# Reading a minibinder interface on a sigma-70 factor

The surface in question belongs to an RNA polymerase sigma-70 factor from Parabacteroides. It is largely helical, with oily side chains lying among charged ones, and a 69-residue minibinder starts with two helices laid against it. All structures and outcomes here are computed predictions; nothing has been measured.

Target sequence: MEEKGDLKKIAFGDMRAFERIFMRYQPKLVTFLAGFLQEEELCRDMAQDIFLDIWEKRHRLAHVESFTAYLFQIGRYQVYNYYDRLIVHEKYALSQILHPAPAETVEESLFLQDLQLQIEIQINQMPVRRQRIFRMSRYEGLSNEEIAGKLNLNKRTVENNLSLALSELRKVLLYLCLFC

Starting binder: SKELLRKFVRLLMFIIEFRKALDKYIQKVEEDGDISEDDLEIIRVRRKIHAEMIEELDSMFDELMSENN

Folding the sequences together gives this model.
């Protein structure tokens, strides 16, 4: 049973050789995709699209030494593309969902409330001057120049304290993403 | 704006759930004891996607903080 022989036959349009390769590898490809997608029907649909693409570009198989390596390379790139599209679509989908959906869900509201509490805890651990500068900027809406004037500080000192405050709050976000 | 804050919250919640799903997958692979090269590639890709989503969240955080000067 020579796999390279079947690949050459497929490259010249042999459908029976393609069917043999499909039956051997389709279940393996579906199992691989299931490691990423966790929905069996989607995995089967994606596997079918991959094999259709392989057939359409079958001339390339004449140069393939390992069909396993070739197939799973394509599988990995399709997963990358799916997640890249998901991230791009999530940016647009979130915009569309939030725009036509005026009210937060209960889960979102509770999550935001907890996040605000965690942010307040972090603010309270800052040096007193930094806390005050941050609250004047973020909660009271004062410009850096207005804050500098009110506190008798130069503008650069205000900017530095705001930058440091934001850096400290960014650590809360990173912790949530990495460890929760 | 209120819309940007909603987008930020939803992305952050998604990142957290994505990380939990990744942790469950890694645990399952480790329990099987026979970690294949395919398993390692799945983990690597998912970690890359997770890092990219965190970068997007960070960009939205900067945007949120700049809206109120």
């Amino acid at each position: 049973m020579e796999e390279k022989g079947d690949l050459k036959k497929i490259a010249f349009g042999d459908m029976r050789a393609f069917e043999r390769i499909f039956m051997r590898y389709q279940p393996k490809l579906v199992t691989f995709l299931a490691g990423f997608l966790q929905e069996e029907e989607l995995c089967r649909d994606m596997a079918q699209d991959i094999f259709l693409d392989i057939w359409e570009k079958r001339h390339r198989l004449a140069h393939v030494e390992s069909f396993t390596a070739y197939l799973f390379q394509i599988g990995r790139y399709q997963v990358y593309n799916y997640y890249d599209r998901l991230i791009v679509h999530e940016k647009y989908a979130l915009s569309q969902i939030l725009h036509p959906a005026p009210a937060e869900t209960v889960e979102e509201s509770l999550f935001l409330q907890d996040l605000q509490l965690q942010i307040e805890i972090q603010i309270n651990q800052m040096p007193v001057r930094r806390q005050r500068i941050f609250r004047m900027s973020r909660y009271e809406g004062l410009s850096n120049e207005e804050i500098a004037g009110k506190l008798n500080l130069n503008k650069r000192t205000v900017e530095n304290n705001l930058s440091l405050a934001l850096s400290e709050l960014r650590k809360v976000l990173l912790y949530l993403c990495l460890f929760c | 704006s209120k819309e940007l804050l909603r987008k930020f919250v939803r992305l952050l919640m998604f990142i957290i759930e994505f990380r939990k799903a990744l942790d469950k997958y890694i645990q399952k692979v480790e329990e099987d004891g026979d970690i294949s090269e395919d398993d390692l590639e799945i983990i690597r890709v998912r970690r890359k996607i997770h890092a990219e989503m965190i970068e997007e969240l960070d960009s939205m955080f900067d945007e949120l903080m700049s809206e109120n000067n």

Each variant is made from the best design so far and compared with it. Mutations are always in the binder.

## 1. Phe14 to Tyr

Phe14, on the first helix, has no steady contact with the target. Would adding a hydroxyl to its ring be worth keeping?

Not especially; predicted binding barely changes. Tyr14 hydrogen-bonds to the target's Glu90 and rests against Ile97. A hydroxyl gives up water to make such a bond, which may explain the lack of gain. The starting design stays.

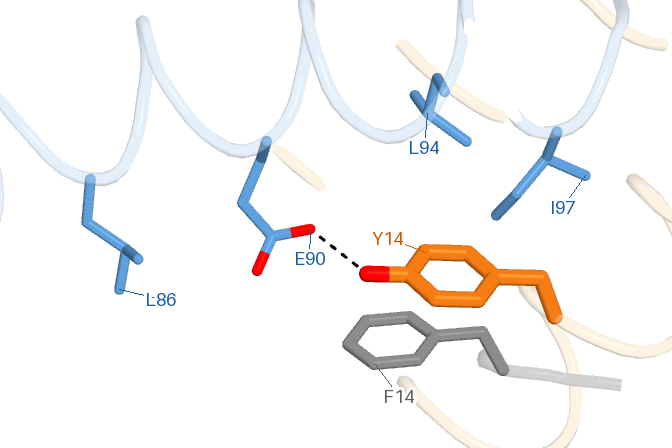
Phe14 to Tyr near the target's Leu86, Glu90, Leu94 and Ile97, with the old side chain gray, the new one orange and target residues blue. Throughout, dashed lines are the polar contacts of just the one model drawn; the description keeps to bonds found in a majority of the models.

## 2. Glu17 to Ala and Phe18 to Tyr

Neither of these first-helix residues touches the target consistently. Is mutating both an upgrade?

Yes, a predicted upgrade, and both are carried forward. The binder shifts: Tyr18 lies against the target's Phe32, Phe36 and Arg76, while Ala17 grazes Phe36. The binder's Phe14 now reaches Phe36 and Arg76 too, although some contacts near the binder's N-terminus are lost. Gathering aromatic rings together probably helps, but we cannot divide the credit between the mutations.

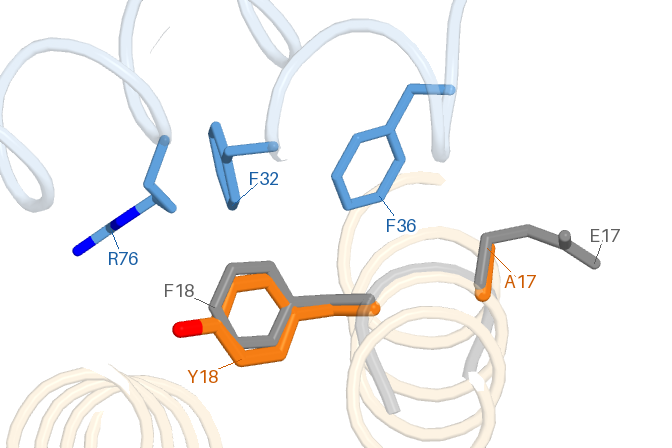
Glu17 to Ala and Phe18 to Tyr by the target's Phe32, Phe36 and Arg76, with the old binder laid onto the new pose.

## 3. Ile49 to Val

Ile49, on the second helix, now sits against the target's Phe72, Gln73 and Arg76. Does trimming it undermine what the best design so far does well?

Yes, severely: the prediction no longer places the binder with confidence. Valine is only one carbon smaller, which suggests that this spot needs isoleucine's full reach. Ile49 stays.

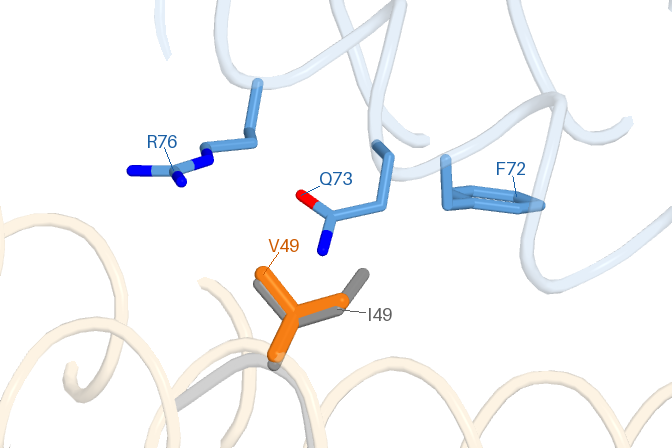
Ile49 to Val beside the target's Phe72, Gln73 and Arg76.

## 4. Met13 to Ala

Met13, on the first helix, contacts the target's Glu107, Glu108 and Phe111. Would cutting it back to a methyl group be worthwhile?

Yes, predicted binding improves, and Ala13 is adopted. It makes no steady contact, and the binder's Val9 and Leu12 also lose touch with the target's Phe111. The contacts don't explain the gain, though alanine's strong preference for helices may contribute.

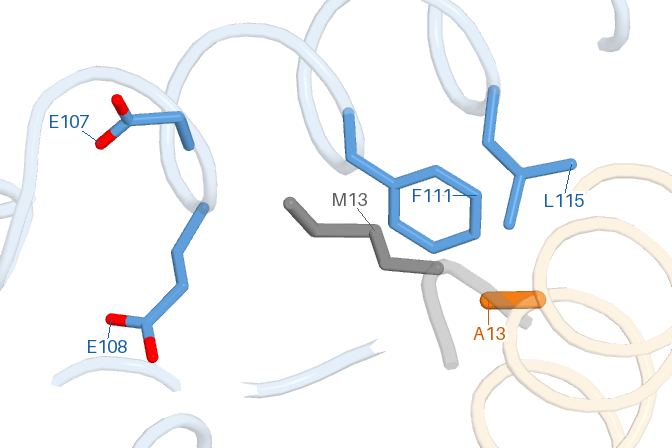
Met13 to Ala near the target's Glu107, Glu108, Phe111 and Leu115.

## 5. Phe14 to Tyr and Met53 to Ile

Phe14 now nestles against the target's Phe36, Val79 and Tyr80, while Met53 on the second helix touches Arg76. Is this pair an upgrade?

No, a large predicted downgrade, with no reliable binding arrangement. Tyr14 was tolerated earlier, but its surroundings have since changed. Its hydroxyl may not fit here, or branched isoleucine may be a poor substitute for flexible methionine. Neither is kept.

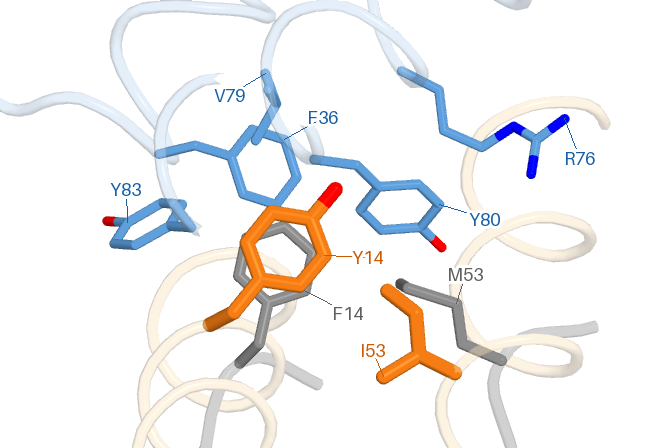
Phe14 to Tyr and Met53 to Ile among the target's Phe36, Arg76, Val79, Tyr80 and Tyr83.

## 6. Ser36 to Arg and Glu56 to Arg

The binder's loop residue Ser36 brushes the target's Lys28, and Glu56 on the second helix forms a salt bridge with the target's Arg76. Do two arginines undermine the design?

Yes, badly; the modelled complex becomes uncertain, and the pair is dropped. Each mutation puts positive charge near a positive target residue, so repulsion is plausible at either site.

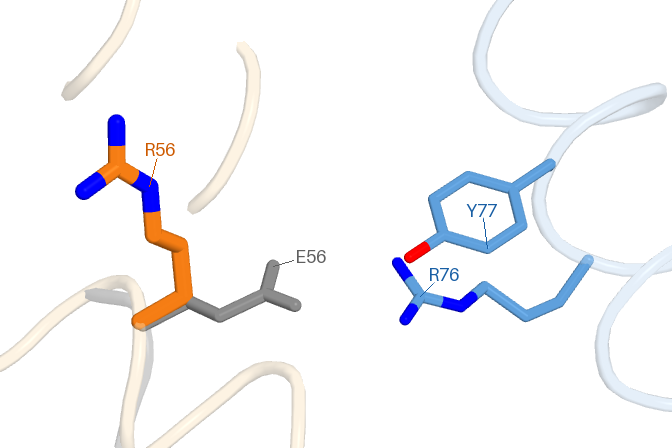
Glu56 to Arg near the target's Arg76 and Tyr77, with the variant laid onto the earlier design's pose.

## 7. Ile42 to Leu and Phe61 to Gln

Toward opposite ends of the second helix, Ile42 meets the target's Lys28 and Phe72, and Phe61 meets Leu166 and Arg170. Would these replacements be worth keeping?

No, predicted binding declines steeply, and no dependable pose emerges. Glutamine trades a broad nonpolar ring for a polar amide, while leucine moves a branch point. Either could spoil the fit.

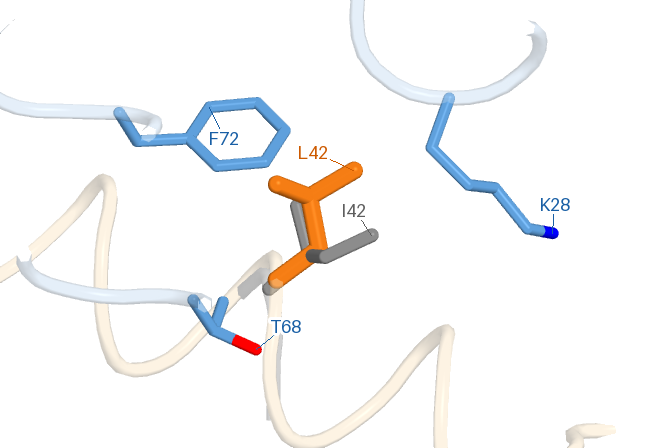
Ile42 to Leu by the target's Lys28, Thr68 and Phe72, with the variant laid onto the earlier design's pose.

## 8. Ile15 to Phe and Leu57 to Tyr

From the first helix, Ile15 presses against the target's Cys177; from the second, Leu57 just reaches it. Are aromatic rings at both positions an upgrade?

No, a major predicted downgrade that leaves the binder's placement in doubt. Two larger side chains may crowd the same cysteine or push the binder's helices apart. Both are discarded.

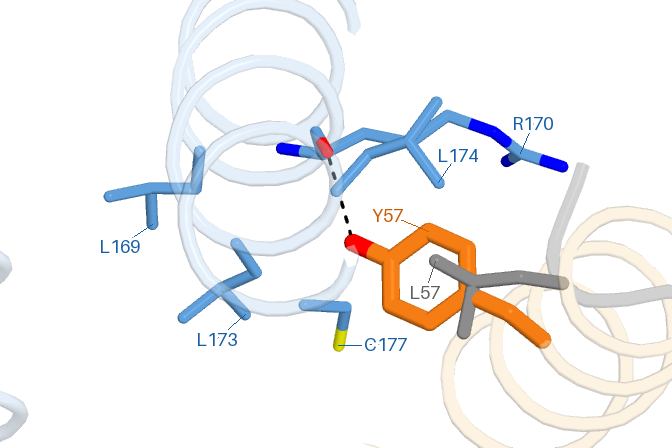
Leu57 to Tyr near the target's Leu169, Arg170, Leu173, Leu174 and Cys177.

## 9. Val45 to Met

Val45, on the second helix, lies against the target's Thr68 and Ala69. Does a longer side chain undermine that fit?

Yes, the prediction is far worse and yields no convincing complex. Methionine is also nonpolar, so shape is the likely problem: the helix may pass too close to accommodate it. Val45 stays.

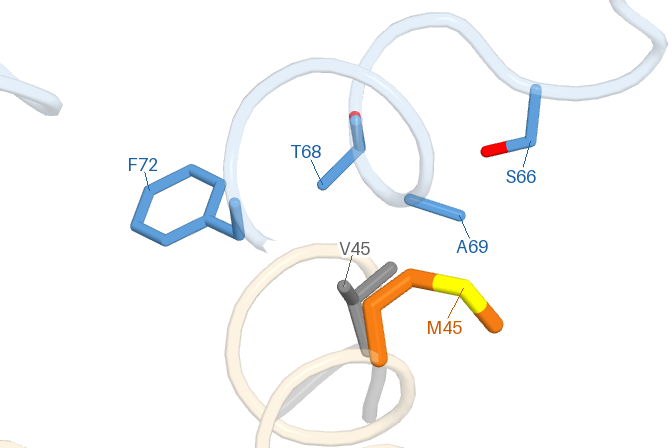
Val45 to Met beside the target's Ser66, Thr68, Ala69 and Phe72.

## 10. Ile15 to Ala

We return to Ile15 and its contact with the target's Cys177. Would a smaller residue be worth adopting?

No, expected binding drops sharply. Ala15 has no steady contact, and the binder shifts. Isoleucine apparently fills space that helps seat the helix, so it is retained.

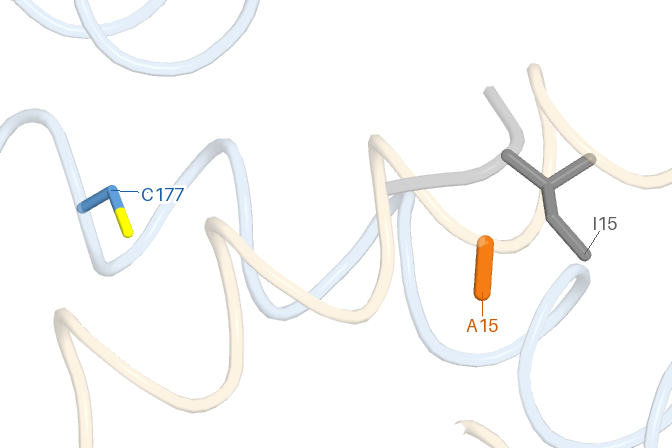
Ile15 to Ala next to the target's Cys177.

## 11. Ala13 to Arg and Asp58 to Leu

Ala13 has no regular partner, while Asp58 on the second helix forms a salt bridge with the target's Arg170. Is changing both an upgrade?

Yes, a predicted upgrade, and this becomes the best design so far. Arg13 pairs with the target's Glu107 and lies along Phe111. Leu58 gives up the salt bridge but contacts Arg170, Leu173 and Leu174. Arginine's charged tip and nonpolar stem seem suited to an acidic patch beside a ring, and leucine to its oily neighbors. Either mutation, or both, could supply the gain.

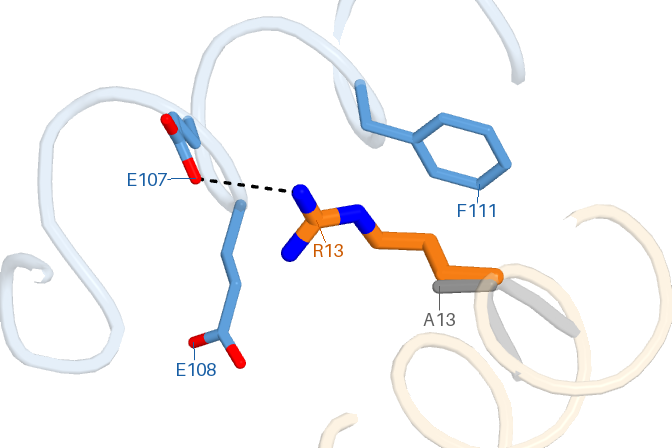
Ala13 to Arg by the target's Glu107, Glu108 and Phe111, with the old binder laid onto the new pose.

## 12. Ile16 to Pro and Tyr18 to Met

On the first helix, Ile16 touches the target's Phe111 and Leu176, and Tyr18 touches Phe32, Phe36 and Arg76. Do these mutations undermine the design?

Yes, heavily; no trustworthy pose is predicted, and neither is kept. Proline lacks the backbone hydrogen a helix needs, and methionine removes a ring from the aromatic cluster. Both are plausible causes.

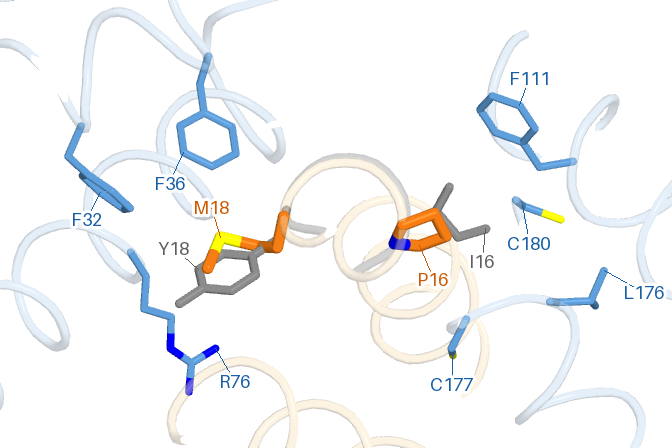
Ile16 to Pro and Tyr18 to Met with the target's Phe32, Phe36, Arg76, Phe111, Leu176, Cys177 and Cys180.

## 13. Ile15 to Glu and Asn69 to Asp

Ile15 contacts the target's Cys177, and the binder's terminal Asn69 skims Ser137, Arg138 and Gly141. Would two acids be worth keeping?

No, predicted binding declines. Glu15 still reaches Cys177, but Asp69 has no steady partner, and the binder's Leu12 loses the target's Leu115 and Leu176. A charge at position 15 may unsettle this nonpolar region, though the pairing prevents a firm assignment.

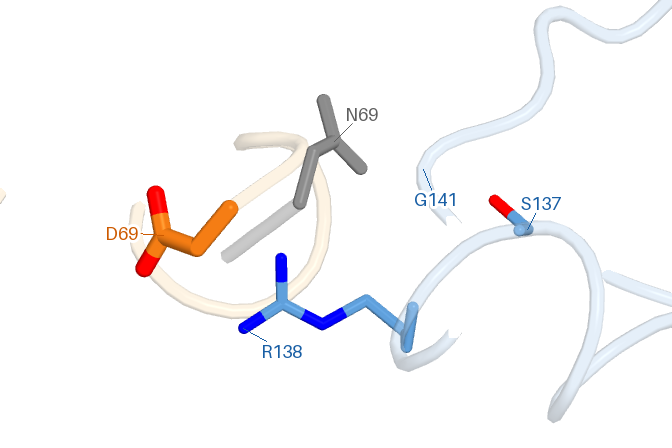
Asn69 to Asp near the target's Ser137, Arg138 and Gly141.

## 14. Phe14 to Leu and Arg46 to Tyr

Phe14 contacts the target's Phe36, Arg76, Val79 and Tyr80. Arg46, on the second helix, lies against Phe32 and Phe72. Is this exchange an upgrade?

No, a large predicted downgrade, and it is set aside. Leu14 keeps the target's Phe36 and Tyr80 and reaches Tyr83, but loses Arg76 and Val79. Tyr46 retains only Phe32. Each replacement may match its site less fully than the original.

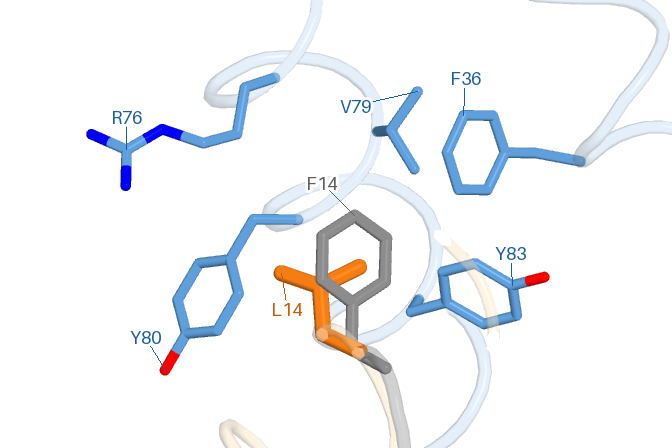
Phe14 to Leu among the target's Phe36, Arg76, Val79, Tyr80 and Tyr83.

## 15. Ile49 to Val and Phe61 to Gly

Ile49 still meets the target's Phe72, Gln73 and Arg76, while Phe61 covers Leu169, Arg170 and Leu173. Does shrinking both undermine the design?

Yes, drastically; the prediction cannot settle on a pose, and both originals stay. Val49 alone did the same to an earlier design, so we learn little about Gly61, although glycine removes the ring and tends to loosen helices.

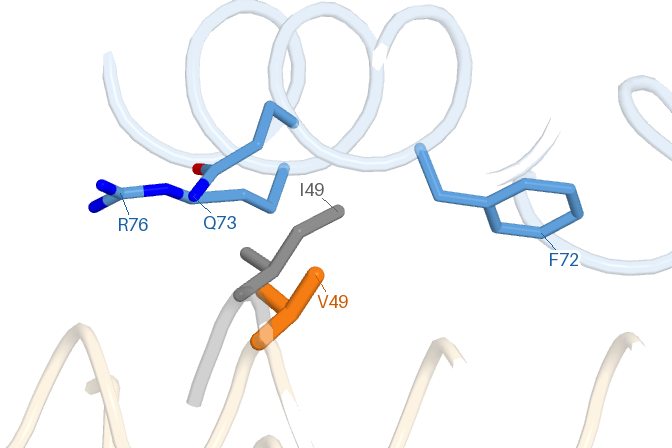
Ile49 to Val against the target's Phe72, Gln73 and Arg76.

## 16. Tyr18 to Val

Tyr18 spans the target's Phe32, Phe36 and Arg76. Would valine be worth keeping in its place?

No, modelled binding weakens. Val18 reaches only Phe36. This single mutation suggests that the ring's breadth matters, though it says nothing separate about the hydroxyl. Tyr18 stays.

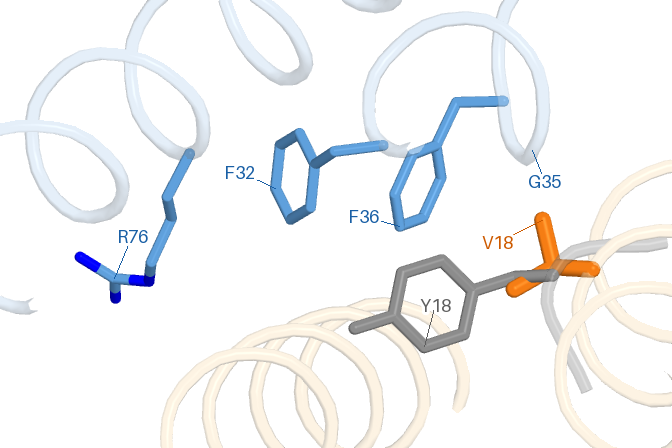
Tyr18 to Val near the target's Phe32, Gly35, Phe36 and Arg76.

## 17. Lys28 to Glu

The binder's own Lys28, on the first helix, has no steady target contact. Is reversing its charge an upgrade?

No, the prediction makes it more of a sidegrade. Glu28 finds no partner either, which probably explains the indifference, although a few contacts elsewhere lapse. The mutation is not carried forward.

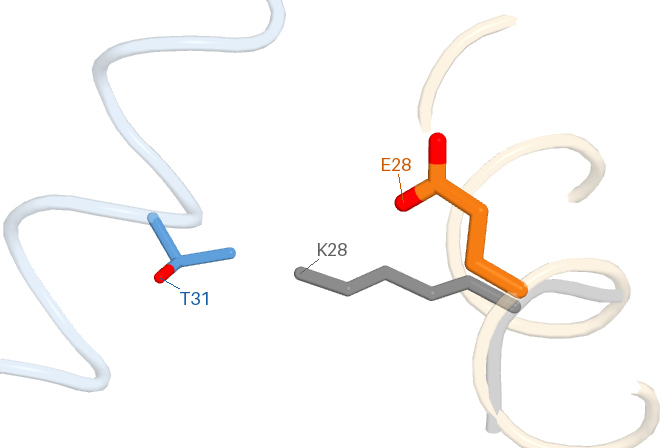
The binder's Lys28 to Glu mutation near the target's Thr31.

## 18. Lys7 to Glu and Lys48 to Glu

Lys7, on the first helix, only grazes the target's Tyr80, and Lys48, on the second, has no steady contact. Does reversing both charges undermine the design?

No, it builds on it: predicted binding improves, and both are kept. Glu7 still grazes Tyr80, Glu48 remains unpaired, and some contacts disappear, including the binder's Tyr18 with the target's Arg76. Direct contacts don't explain the gain. A more negative binder might suit the site's basic residues, but that is conjecture.

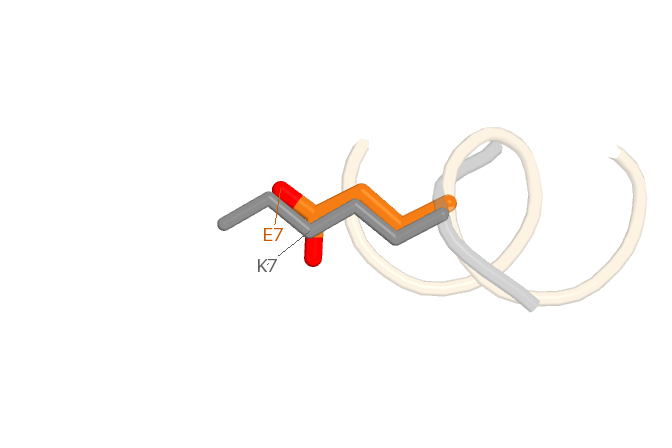
Lys7 to Glu, with no target residue close enough to be drawn.

## What this target wants

That last variant is the best overall, predicted to bind far better than the start and with a confidently modelled interface. It carries Glu7, Arg13, Ala17, Tyr18, Glu48 and Leu58.

Final binder: SKELLREFVRLLRFIIAYRKALDKYIQKVEEDGDISEDDLEIIRVRREIHAEMIEELLSMFDELMSENN

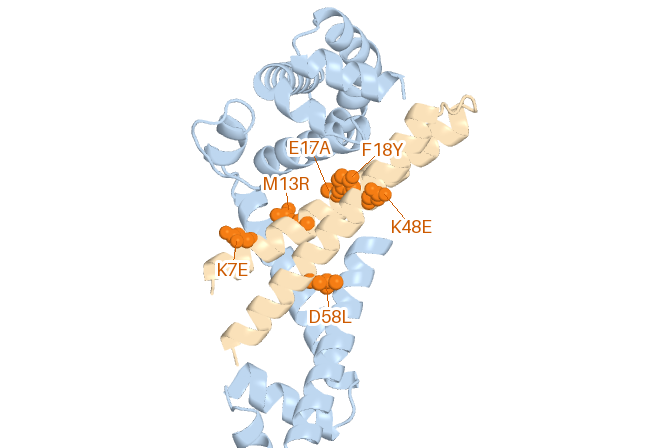
The final complex, with the target pale blue, the binder pale orange and side chains that differ from the start as orange spheres.

The predictions favor closely fitted nonpolar side chains. The firmest evidence comes from single mutations: keep the binder's Ile15 against the target's Cys177, Tyr18 against Phe32 and Phe36, compact Val45 against Thr68 and Ala69, and Ile49 against Phe72, Gln73 and Arg76.

Paired mutations and modelled contacts give softer support to the binder's Phe14 by the target's Phe36 and Tyr80, Ile16 by Phe111 and Leu176, and Leu58 and Phe61 by Arg170 and Leu173. Complementary charges accompany this packing: the binder's Arg10 and Arg13 pair with the target's Glu108, Asp38 with Arg24, Asp39 with Lys28, and Asp62 with Arg170.

The predictions argue against shrinking binder positions 15, 18 or 49 and against lengthening position 45. More tentatively, they disfavor crowding the target's Cys177, placing charge in nonpolar patches, putting proline or glycine within the helices, and aiming positive side chains at the target's Lys28 and Arg76.